# Reading an antibody interface on a STAS domain protein

The target is a STAS domain-containing protein from the Rhizobium/Agrobacterium group: MDTPKQYYESINLPDVLSIRSASELYSKFIDEFDSNDTIVVSISESAEADLSFIQLIESARRQAKADGKTFKLSMPARGSVLKVLERAGFIESFDQEDENFWLHKEVKL

The starting binder is an antibody Fv: VH: EVQLVESGGGLVQPGGSLRLSCAASGFTFSDYNFHWVRQAPGKGLEWVGWIRPVRGTTDYADSVKGRFTISADTSKNTAYLQMNSLRAEDTAVYYCAREVNGLDYWGQGTLVTVSS VL: DIQMTQSPSSLSASVGDRVTITCRASQDIKFFLAWYQQKPGKAPKLLIYSAIALYSGVPSRFSGSGSGTDFTLTISSLQPEDFATYYCQQMLYLPFTFGQGTKVEIK

Modelled complex:
């Protein structure tokens, strides 16, 4: 039986992202980075996110960069995630890399 | 502006070789993966292979494996497709495309014709 | 290899029509599906990535839906510039494979 050559690895986040589940989720990110070069995170439009969720994603993003791995979102931020980014003022402070990661926006050189 | 420009196509005899180039500009070359996709006249799209320049990782379609080699020169912002042992069925327009979310920019293509 | 089957192979439609094109994967590709538009003599252009995400600059009349094995591209109100050939592509497993294409024609 041939093993498929998988190009991407994906992680589907739960619909409710709480402090209690954050440690388990971060451990999952770390485990996936150990065995994969490219991790794509899927967040449903109905997912409920808070500031701790944003911070968790930023921590995983920094770890992936340190490890030379690719970490990205399947979709630009939307729903609750986008609202948290807006209300907390993150979008106003985004550099080009932040806009690419969170909003899938590219500033042309 | 983002640009990909293929070059190196032409007429070649069966068994011959060609090297295609994909010159990139308007973005940071090493941040992206690059794919070669071909289209025979009047036919659909066929994936040929890809490269991750920052790691040198490549893979190929079975139809070209062992005959084609993809490489990149990051100092020149250029990806290459070395085609050896060419066959008539390799006749196609060859596109290079960059990838981050799907294949979001494509070059104009370069025609390779393999004919006696 | 993952086989990608598009339906229909071609269709005729009028400006203003709602057009639906389907793409079926031979095995689960999750959301890793892209849609492209190609006009004669031109390179393909990306329309949809991740099955449902609209690529920047693509008109909102284009939408994607589906996950797993069954996917749909919808054009809500066909415009004259939308007459083209459309391809789906799976991007989860190597080799990446395209559907055979769907030609959308006037009338």
């Amino acid at each position: 039986m041939d093993t498929p050559k998988q190009y991407y690895e994906s992680i589907n986040l739960p619909d409710v992202l709480s402090i209690r589940s954050a440690s388990e989720l971060y451990s999952k990110f770390i485990d996936e980075f150990d065995s994969n070069d490219t991790i794509v995170v899927s967040i449903s439009e109905s997912a409920e996110a808070d500031l701790s969720f944003i911070q968790l994603i930023e921590s995983a993003r920094r770890q992936a960069k340190a490890d030379g791995k690719t970490f990205k979102l399947s979709m630009p931020a939307r729903g609750s995630v986008l609202k948290v980014l807006e209300r907390a003022g993150f979008i106003e402070s985004f550099d080009q890399e932040d806009e690419n990661f969170w909003l899938h926006k590219e500033v042309k050189l | 502006e983002v640009q990909l420009v293929e070059s190196g196509g032409g007429l070649v005899q069966p068994g011959g070789s060609l090297r295609l180039s994909c010159a990139a500009s308007g973005f940071t070359f090493s941040d992206y993966n690059f794919h070669w996709v071909r289209q025979a006249p009047g036919k659909g799209l066929e994936w040929v292979g890809w490269i991750r320049p920052v790691r040198g990782t490549t893979d190929y379609a079975d139809s070209v494996k062992g005959r084609f080699t993809i490489s990149a020169d990051t100092s020149k912002n250029t990806a290459y497709l070395q085609m050896n042992s060419l066959r008539a069925e390799d006749t196609a327009v060859y596109y290079c495309a960059r990838e981050v979310n799907g294949l979001d920019y494509w070059g104009q293509g370069t025609l390779v014709t393999v004919s006696s | 290899d993952i086989q990608m089957t598009q339906s229909p192979s071609s269709l005729s439609a009028s400006v203003g029509d709602r057009v639906t094109i389907t793409c079926r994967a031979s095995q689960d590709i999750k959301f890793f599906l892209a849609w492209y538009q190609q006009k004669p003599g031109k390179a393909p252009k990306l329309l949809i990535y991740s099955a449902i995400a609209l690529y920047s600059g693509v008109p909102s009349r284009f939408s994607g839906s589906g996950s797993g094995t069954d996917f749909t591209l919808t054009i809500s109100s066909l415009q004259p510039e939308d007459f083209a050939t459309y391809y789906c592509q799976q991007m989860l497993y190597l080799p990446f494979t395209f559907g055979q294409g769907t030609k959308v024609e006037i009338k």

The site combines an N-terminal loop of the target, Pro4 to Tyr8, with strand residues including Ser10, Val40 and Lys72. Around them lie loops carrying Asp37, Met75, His104 and Glu106.

Binder residues take the prefix H: for the heavy chain or L: for the light chain, numbered sequentially along each rather than by an antibody scheme. Residues without a prefix belong to the target. Each candidate is made from the incumbent, the best design so far, and compared with it. All structures and binding effects here are computed, and only experiments could confirm them.

## The light chain along the N-terminal stretch

What does L:Lys30→Asn do in CDR-L1? It is predicted to be neutral, so the starting design stays. The lysine donates a hydrogen bond to Ser10, whereas the shorter asparagine only grazes that residue. The bond appears to contribute little.

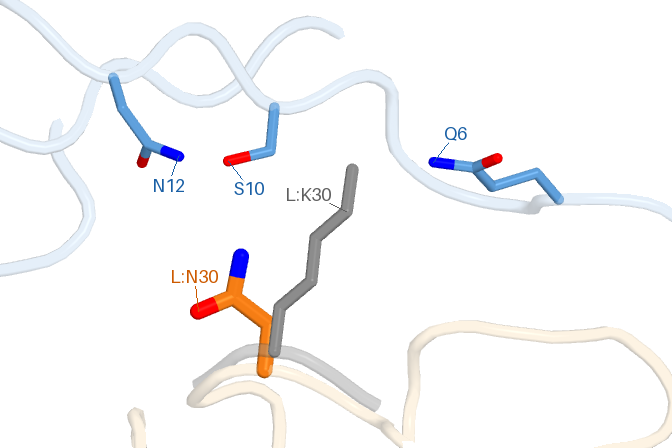
L:Lys30→Asn near Gln6, Ser10 and Asn12, with the old side chain in gray, the new one in orange and target residues in blue. Each close-up shows one of several predicted models, with close polar atoms joined by dashes; only those that persist from model to model count as bonds in the text.

How does L:Leu92→Lys fare in CDR-L3? It scores level with the incumbent and is not kept. Leucine rests against Gln6 and Tyr8 while its backbone pairs with that of Tyr7. Lysine retains the pairing, extends it to Tyr8 and hydrogen-bonds to Gln6. Nearby, L:Lys30 gains a salt bridge to Glu9, and L:Met91 settles against Tyr8. The new contacts may simply offset the loss of leucine's hydrophobic packing.

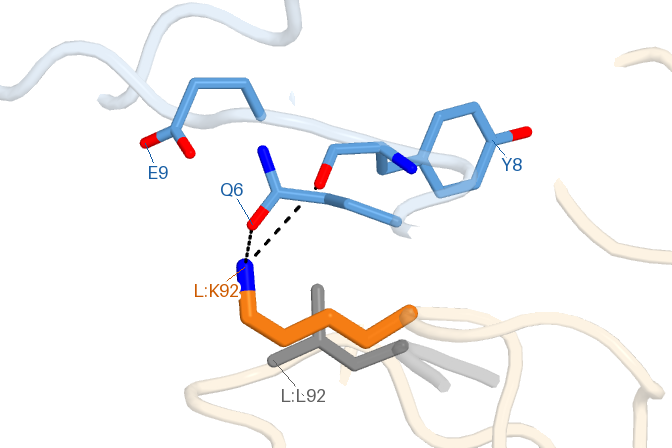
L:Leu92→Lys, shown with Gln6, Tyr8 and Glu9.

## The loops around Tyr7, Tyr8 and Lys72

What happens when H:Arg52→Thr in CDR-H2 joins H:Glu99→Leu in CDR-H3? The candidate scores far below the incumbent. Before the change, the arginine hydrogen-bonds to Thr38, and the glutamate accepts hydrogen bonds from Tyr7 and Tyr8. Threonine has much less reach, and leucine's side chain cannot hydrogen-bond at all. Either could matter, but the model finds no reliable placement for this binder, and the pair leaves the cause unresolved.

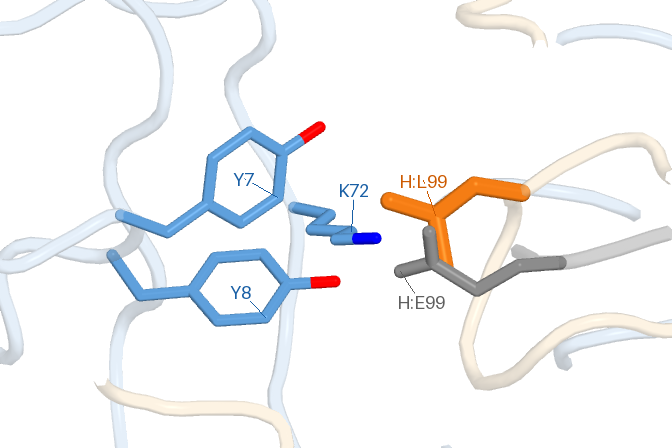
H:Glu99→Leu, shown with Tyr7, Tyr8 and Lys72.

And the pairing of H:Asp59→Trp in CDR-H2 with L:Leu92→Trp? Predicted binding is much weaker, and the incumbent stands. The first mutation removes the acid that forms a salt bridge with Lys5. The second puts a large, rigid ring where CDR-L3 runs close to the target backbone. Lost charge pairing and crowding are both plausible, though the modelled complex is too uncertain to show either.

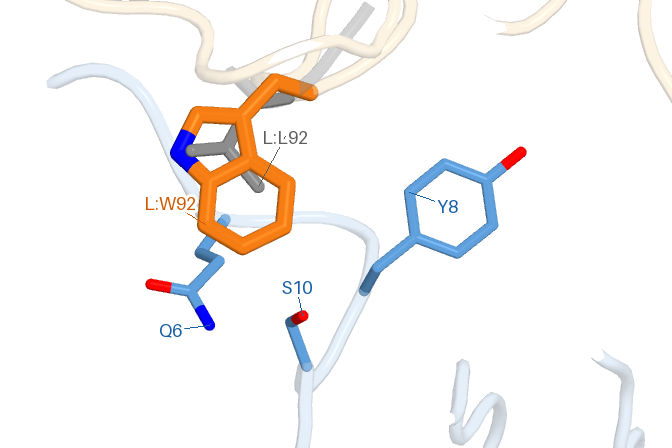
L:Leu92→Trp, shown with Gln6, Tyr8 and Ser10.

What comes of combining H:Asn101→Leu in CDR-H3 with L:Leu92→Lys? The modelled interface improves, and both mutations enter the new incumbent. The asparagine only skims Lys72, Leu73 and His104. Leucine nestles against Tyr8, Val40, Lys72 and Ser74, where an aromatic ring, a valine and a lysine's hydrocarbon stem offer a good setting for a nonpolar side chain.

L:Lys92 repeats its earlier hydrogen bonds, and L:Lys30 trades Ser10 for a salt bridge with Glu9. Since L:Leu92→Lys was neutral alone, the leucine is the likelier source of the gain, although it may depend on its partner.

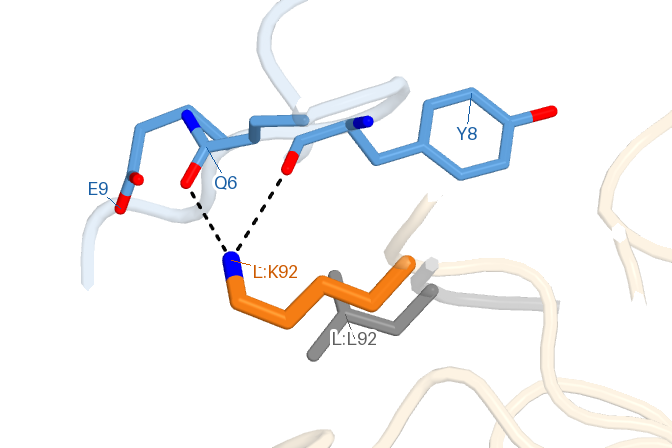
L:Leu92→Lys in the paired candidate, shown with Gln6, Tyr8 and Glu9.

Next door in CDR-H3, what does H:Val100→Asp do? Predicted binding is stronger, making this candidate the incumbent. Valine bonds to Tyr8 and Lys72 through its backbone, but aspartate offers Lys72 an opposite charge and forms a salt bridge. Elsewhere, H:His35 now contacts and hydrogen-bonds to Tyr7, and H:Val2 meets Glu106, while some light-chain packing at Pro4 and Lys5 disappears. The benefit probably combines charge pairing with a better fit around Tyr7.

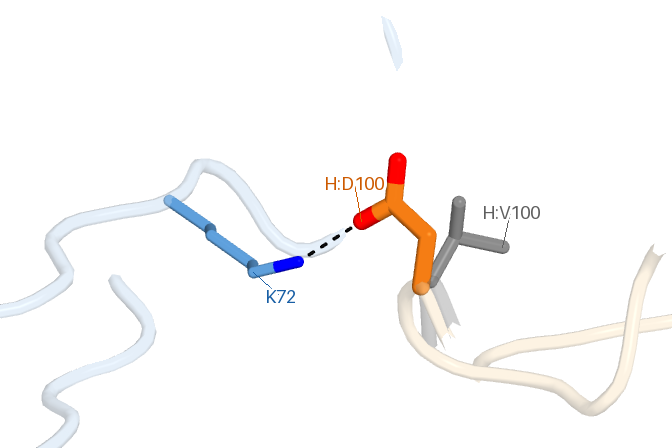
H:Val100→Asp, shown with Lys72.

## CDR-H2 and CDR-L1 on the flanks

What is the effect of H:Arg55→Lys in CDR-H2 together with L:Lys30→Asn? The score barely moves, and neither is kept. In the incumbent, the arginine hydrogen-bonds to the backbone of Asp67 and Gly68, but sits near the like charge of Lys69. Lysine pairs with Asp37 instead. L:Asn30 gives up the Glu9 salt bridge for a hydrogen bond to Ser10, and L:Lys92 loses some of its bonds. These look like exchanges of similar value.

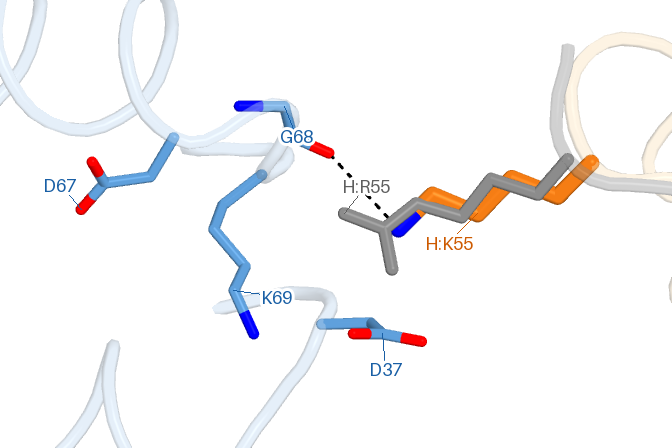
H:Arg55→Lys, shown with Asp37, Asp67, Gly68 and Lys69.

How does the interface respond to L:Phe32→Val in CDR-L1? It deteriorates in the model, so phenylalanine stays. The ring spans Tyr8, Ser10 and Val40, while valine reaches only Tyr8. H:His35 also loses Tyr7, and H:Leu101 loses its backbone bond to Tyr8. New light-chain hydrogen bonds to Ser10 do not compensate, suggesting that the ring both covers this patch and steadies its neighbours.

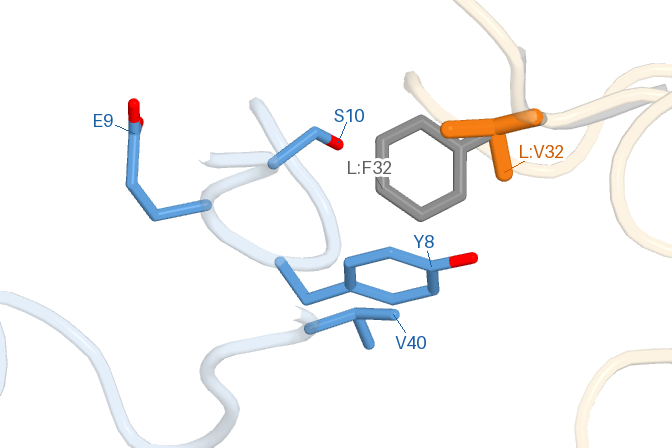
L:Phe32→Val, shown with Tyr8, Glu9, Ser10 and Val40.

What about H:Thr57→Lys in CDR-H2? The prediction is neutral, leaving the incumbent in place. Neither side chain makes a lasting contact with the target, so the added charge has no evident partner. H:Glu99 loses its packing against Tyr8 at no apparent cost.

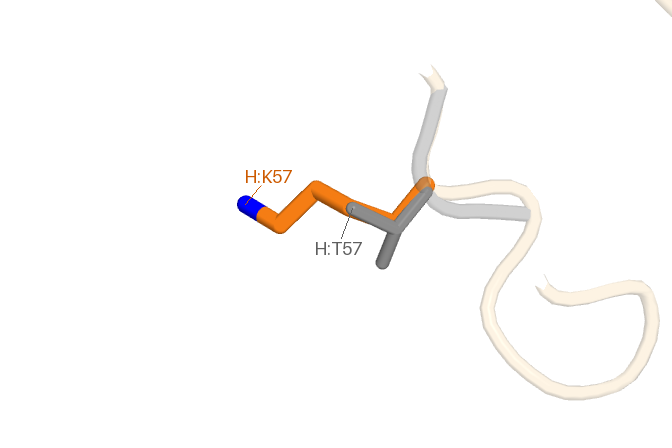
H:Thr57→Lys, with no target residue close enough to be drawn.

Where does H:Arg55→Lys land when paired with L:Phe32→Val? This candidate scores below the incumbent and is dropped. Lysine gives up the arginine's backbone bonds and this time only brushes Asp37, Asp67 and Gly68. Valine again leaves Ser10 and Val40, and H:His35 again loses Tyr7. Because the valine was deleterious alone, it is probably enough to explain the decline.

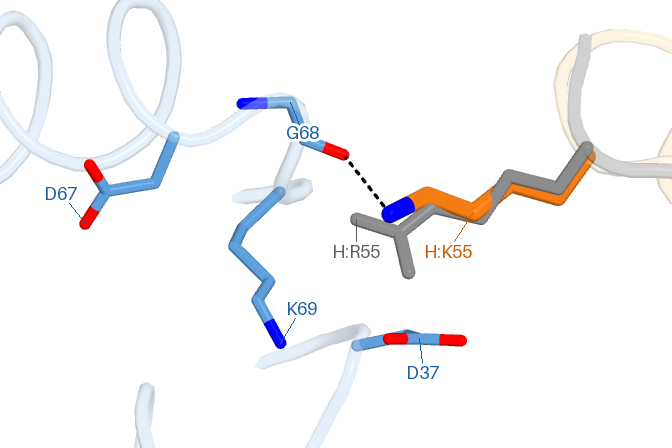
H:Arg55→Lys in the candidate that also carries L:Phe32→Val, shown with Asp37, Asp67, Gly68 and Lys69.

What does H:Arg52→Lys change? Predicted binding holds steady, and arginine is retained. Its hydrogen bonds to Thr38 and Thr70 give way to a lysine salt bridge with Asp37. Either long, basic side chain seems able to find a partner here, which still leaves open how threonine would fare alone.

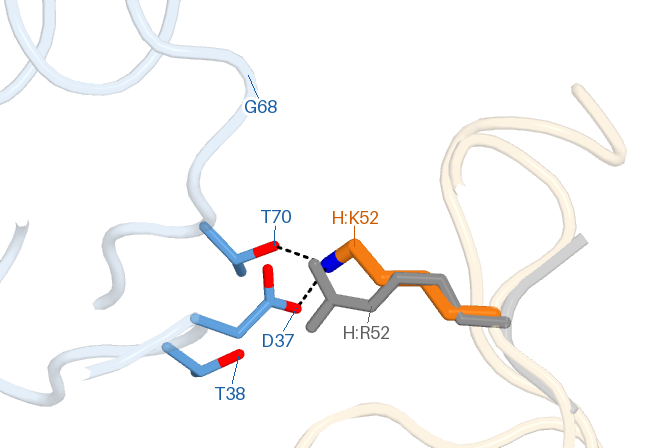
H:Arg52→Lys, shown with Asp37, Thr38, Gly68 and Thr70.

## The rim near Leu109, Met75 and Glu9

How does H:Thr28→Ile in CDR-H1 compare? It scores about the same and is not adopted. Threonine hardly reaches Leu109, while isoleucine makes a hydrophobic contact with it. The chemistry matches, but Leu109 ends the target chain and may be too mobile or exposed to reward it.

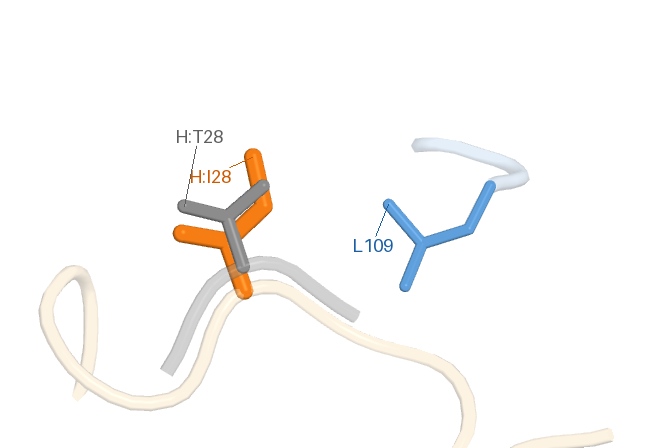
H:Thr28→Ile, shown with Leu109.

What follows from L:Ile52→Lys in CDR-L2? The modelled interface is no better or worse, so isoleucine remains. It leans on Met75, which lysine scarcely meets. That hydrophobic contact appears dispensable.

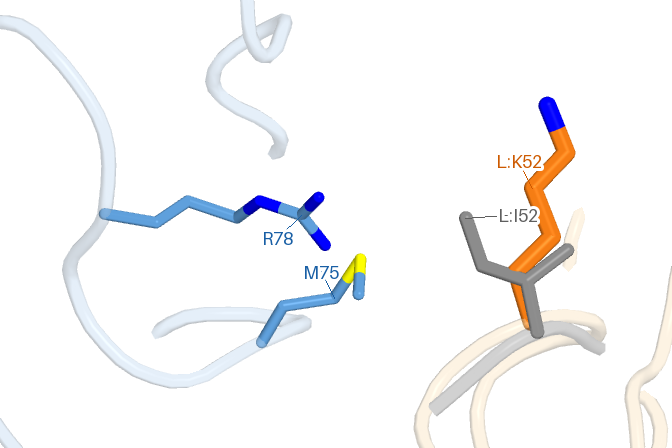
L:Ile52→Lys, shown with Met75 and Arg78.

What does L:Lys30→Asn do alone on the present incumbent? It is again predicted to be neutral and is left out. A hydrogen bond to Ser10 replaces the salt bridge to Glu9. L:Lys92 loses some hydrogen bonds, while L:Tyr93 gains contact with Lys5. The Glu9 pairing may be worth little because water competes well for exposed charges.

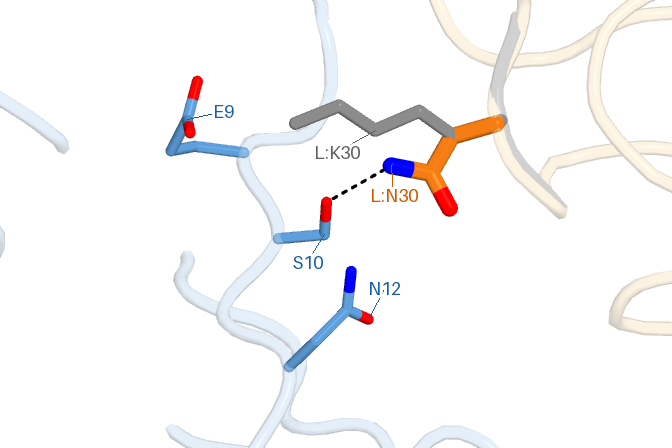
L:Lys30→Asn, shown with Glu9, Ser10 and Asn12.

And L:Ile52→Tyr? The candidate scores alongside the incumbent, which stays. Tyrosine lies against Met75 as isoleucine does. With branched, charged and aromatic side chains all faring alike, this position seems to have little preference.

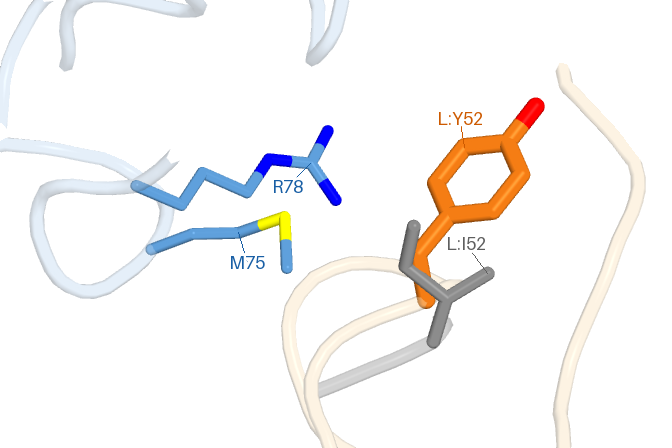
L:Ile52→Tyr, shown with Met75 and Arg78.

## CDR-H3 against Lys72 and the tyrosines

What does H:Asp100→Gly do? It is predicted to be strongly deleterious, and aspartate stays. The salt bridge to Lys72 disappears, leaving backbone bonds to Tyr8 and Lys72 like those valine made. H:His35 loses Tyr7, and H:Glu99 no longer lies against Tyr8. The drop is more pronounced than the earlier gain from replacing valine, so glycine's flexibility may add to the cost of losing the charge.

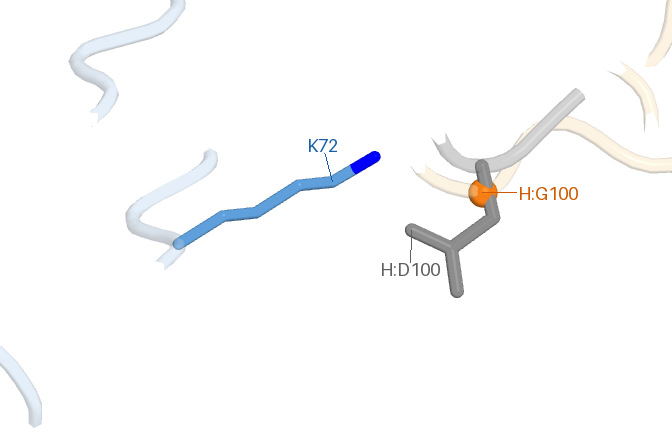
H:Asp100→Gly, shown with Lys72.

How does H:Glu99→Tyr turn out? The modelled interface deteriorates sharply, and the mutation is rejected. Glutamate both touches and hydrogen-bonds to Tyr7 and Tyr8, whereas tyrosine keeps only packing against Tyr8. H:Leu101 also loses its backbone bond there, and new contacts with Lys69 and Glu106 do not make up the difference. A compact hydrogen-bond acceptor seems to suit this spot, consistent with the poor showing of the pair containing H:Glu99→Leu.

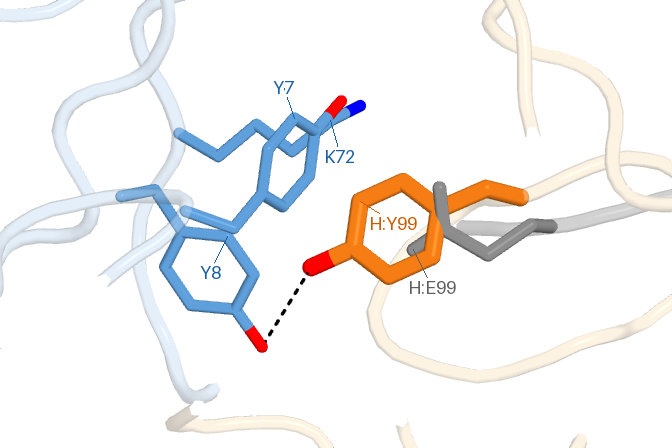
H:Glu99→Tyr, shown with Tyr7, Tyr8 and Lys72.

## What the target asks of a binder

The best design carries H:Val100→Asp, H:Asn101→Leu and L:Leu92→Lys. It scores far above the start, and its interface is predicted with confidence.

Its sequences are: VH: EVQLVESGGGLVQPGGSLRLSCAASGFTFSDYNFHWVRQAPGKGLEWVGWIRPVRGTTDYADSVKGRFTISADTSKNTAYLQMNSLRAEDTAVYYCAREDLGLDYWGQGTLVTVSS VL: DIQMTQSPSSLSASVGDRVTITCRASQDIKFFLAWYQQKPGKAPKLLIYSAIALYSGVPSRFSGSGSGTDFTLTISSLQPEDFATYYCQQMKYLPFTFGQGTKVEIK

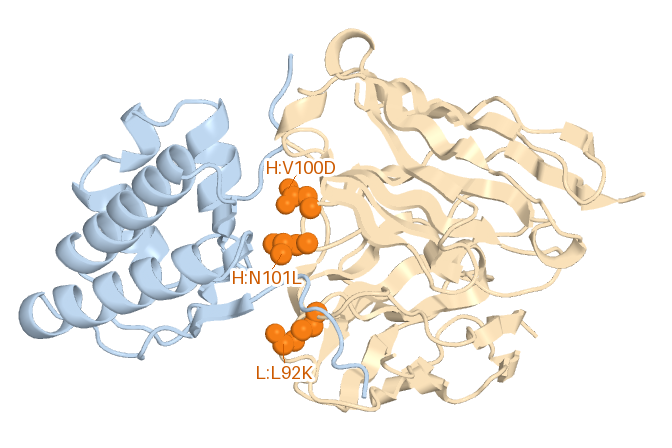
The whole final complex, with the target in pale blue, the binder in pale orange and the side chains that differ from the start as orange spheres.

The predictions favor an interface built around Tyr7, Tyr8, Val40 and Lys72. CDR-H3 meets these with glutamate at H:99 to hydrogen-bond to the tyrosines, aspartate at H:100 to pair with Lys72, and a hydrophobic leucine at H:101, though that leucine was only tried alongside L:Lys92. From the light chain, the aromatic ring of L:Phe32 covers Tyr8, Ser10 and Val40.

H:His35, H:Trp50 and L:Phe96 surround Tyr7 in the model, but their individual contributions are untested. CDR-L3 pairs with the target backbone whether L:92 is leucine or lysine. The periphery is more permissive: lysine can stand in for arginine at H:52, and the single mutations at H:28, H:57, L:30 and L:52 make no appreciable difference.

The predictions argue against shrinking L:Phe32, putting glycine at H:100 or replacing H:Glu99 with a bulky ring. They also disfavor the tryptophan pair at H:59 and L:92, and threonine at H:52 combined with leucine at H:99. Above all, they favor matching shape and charge at the centre of the site over adding contacts at its rim.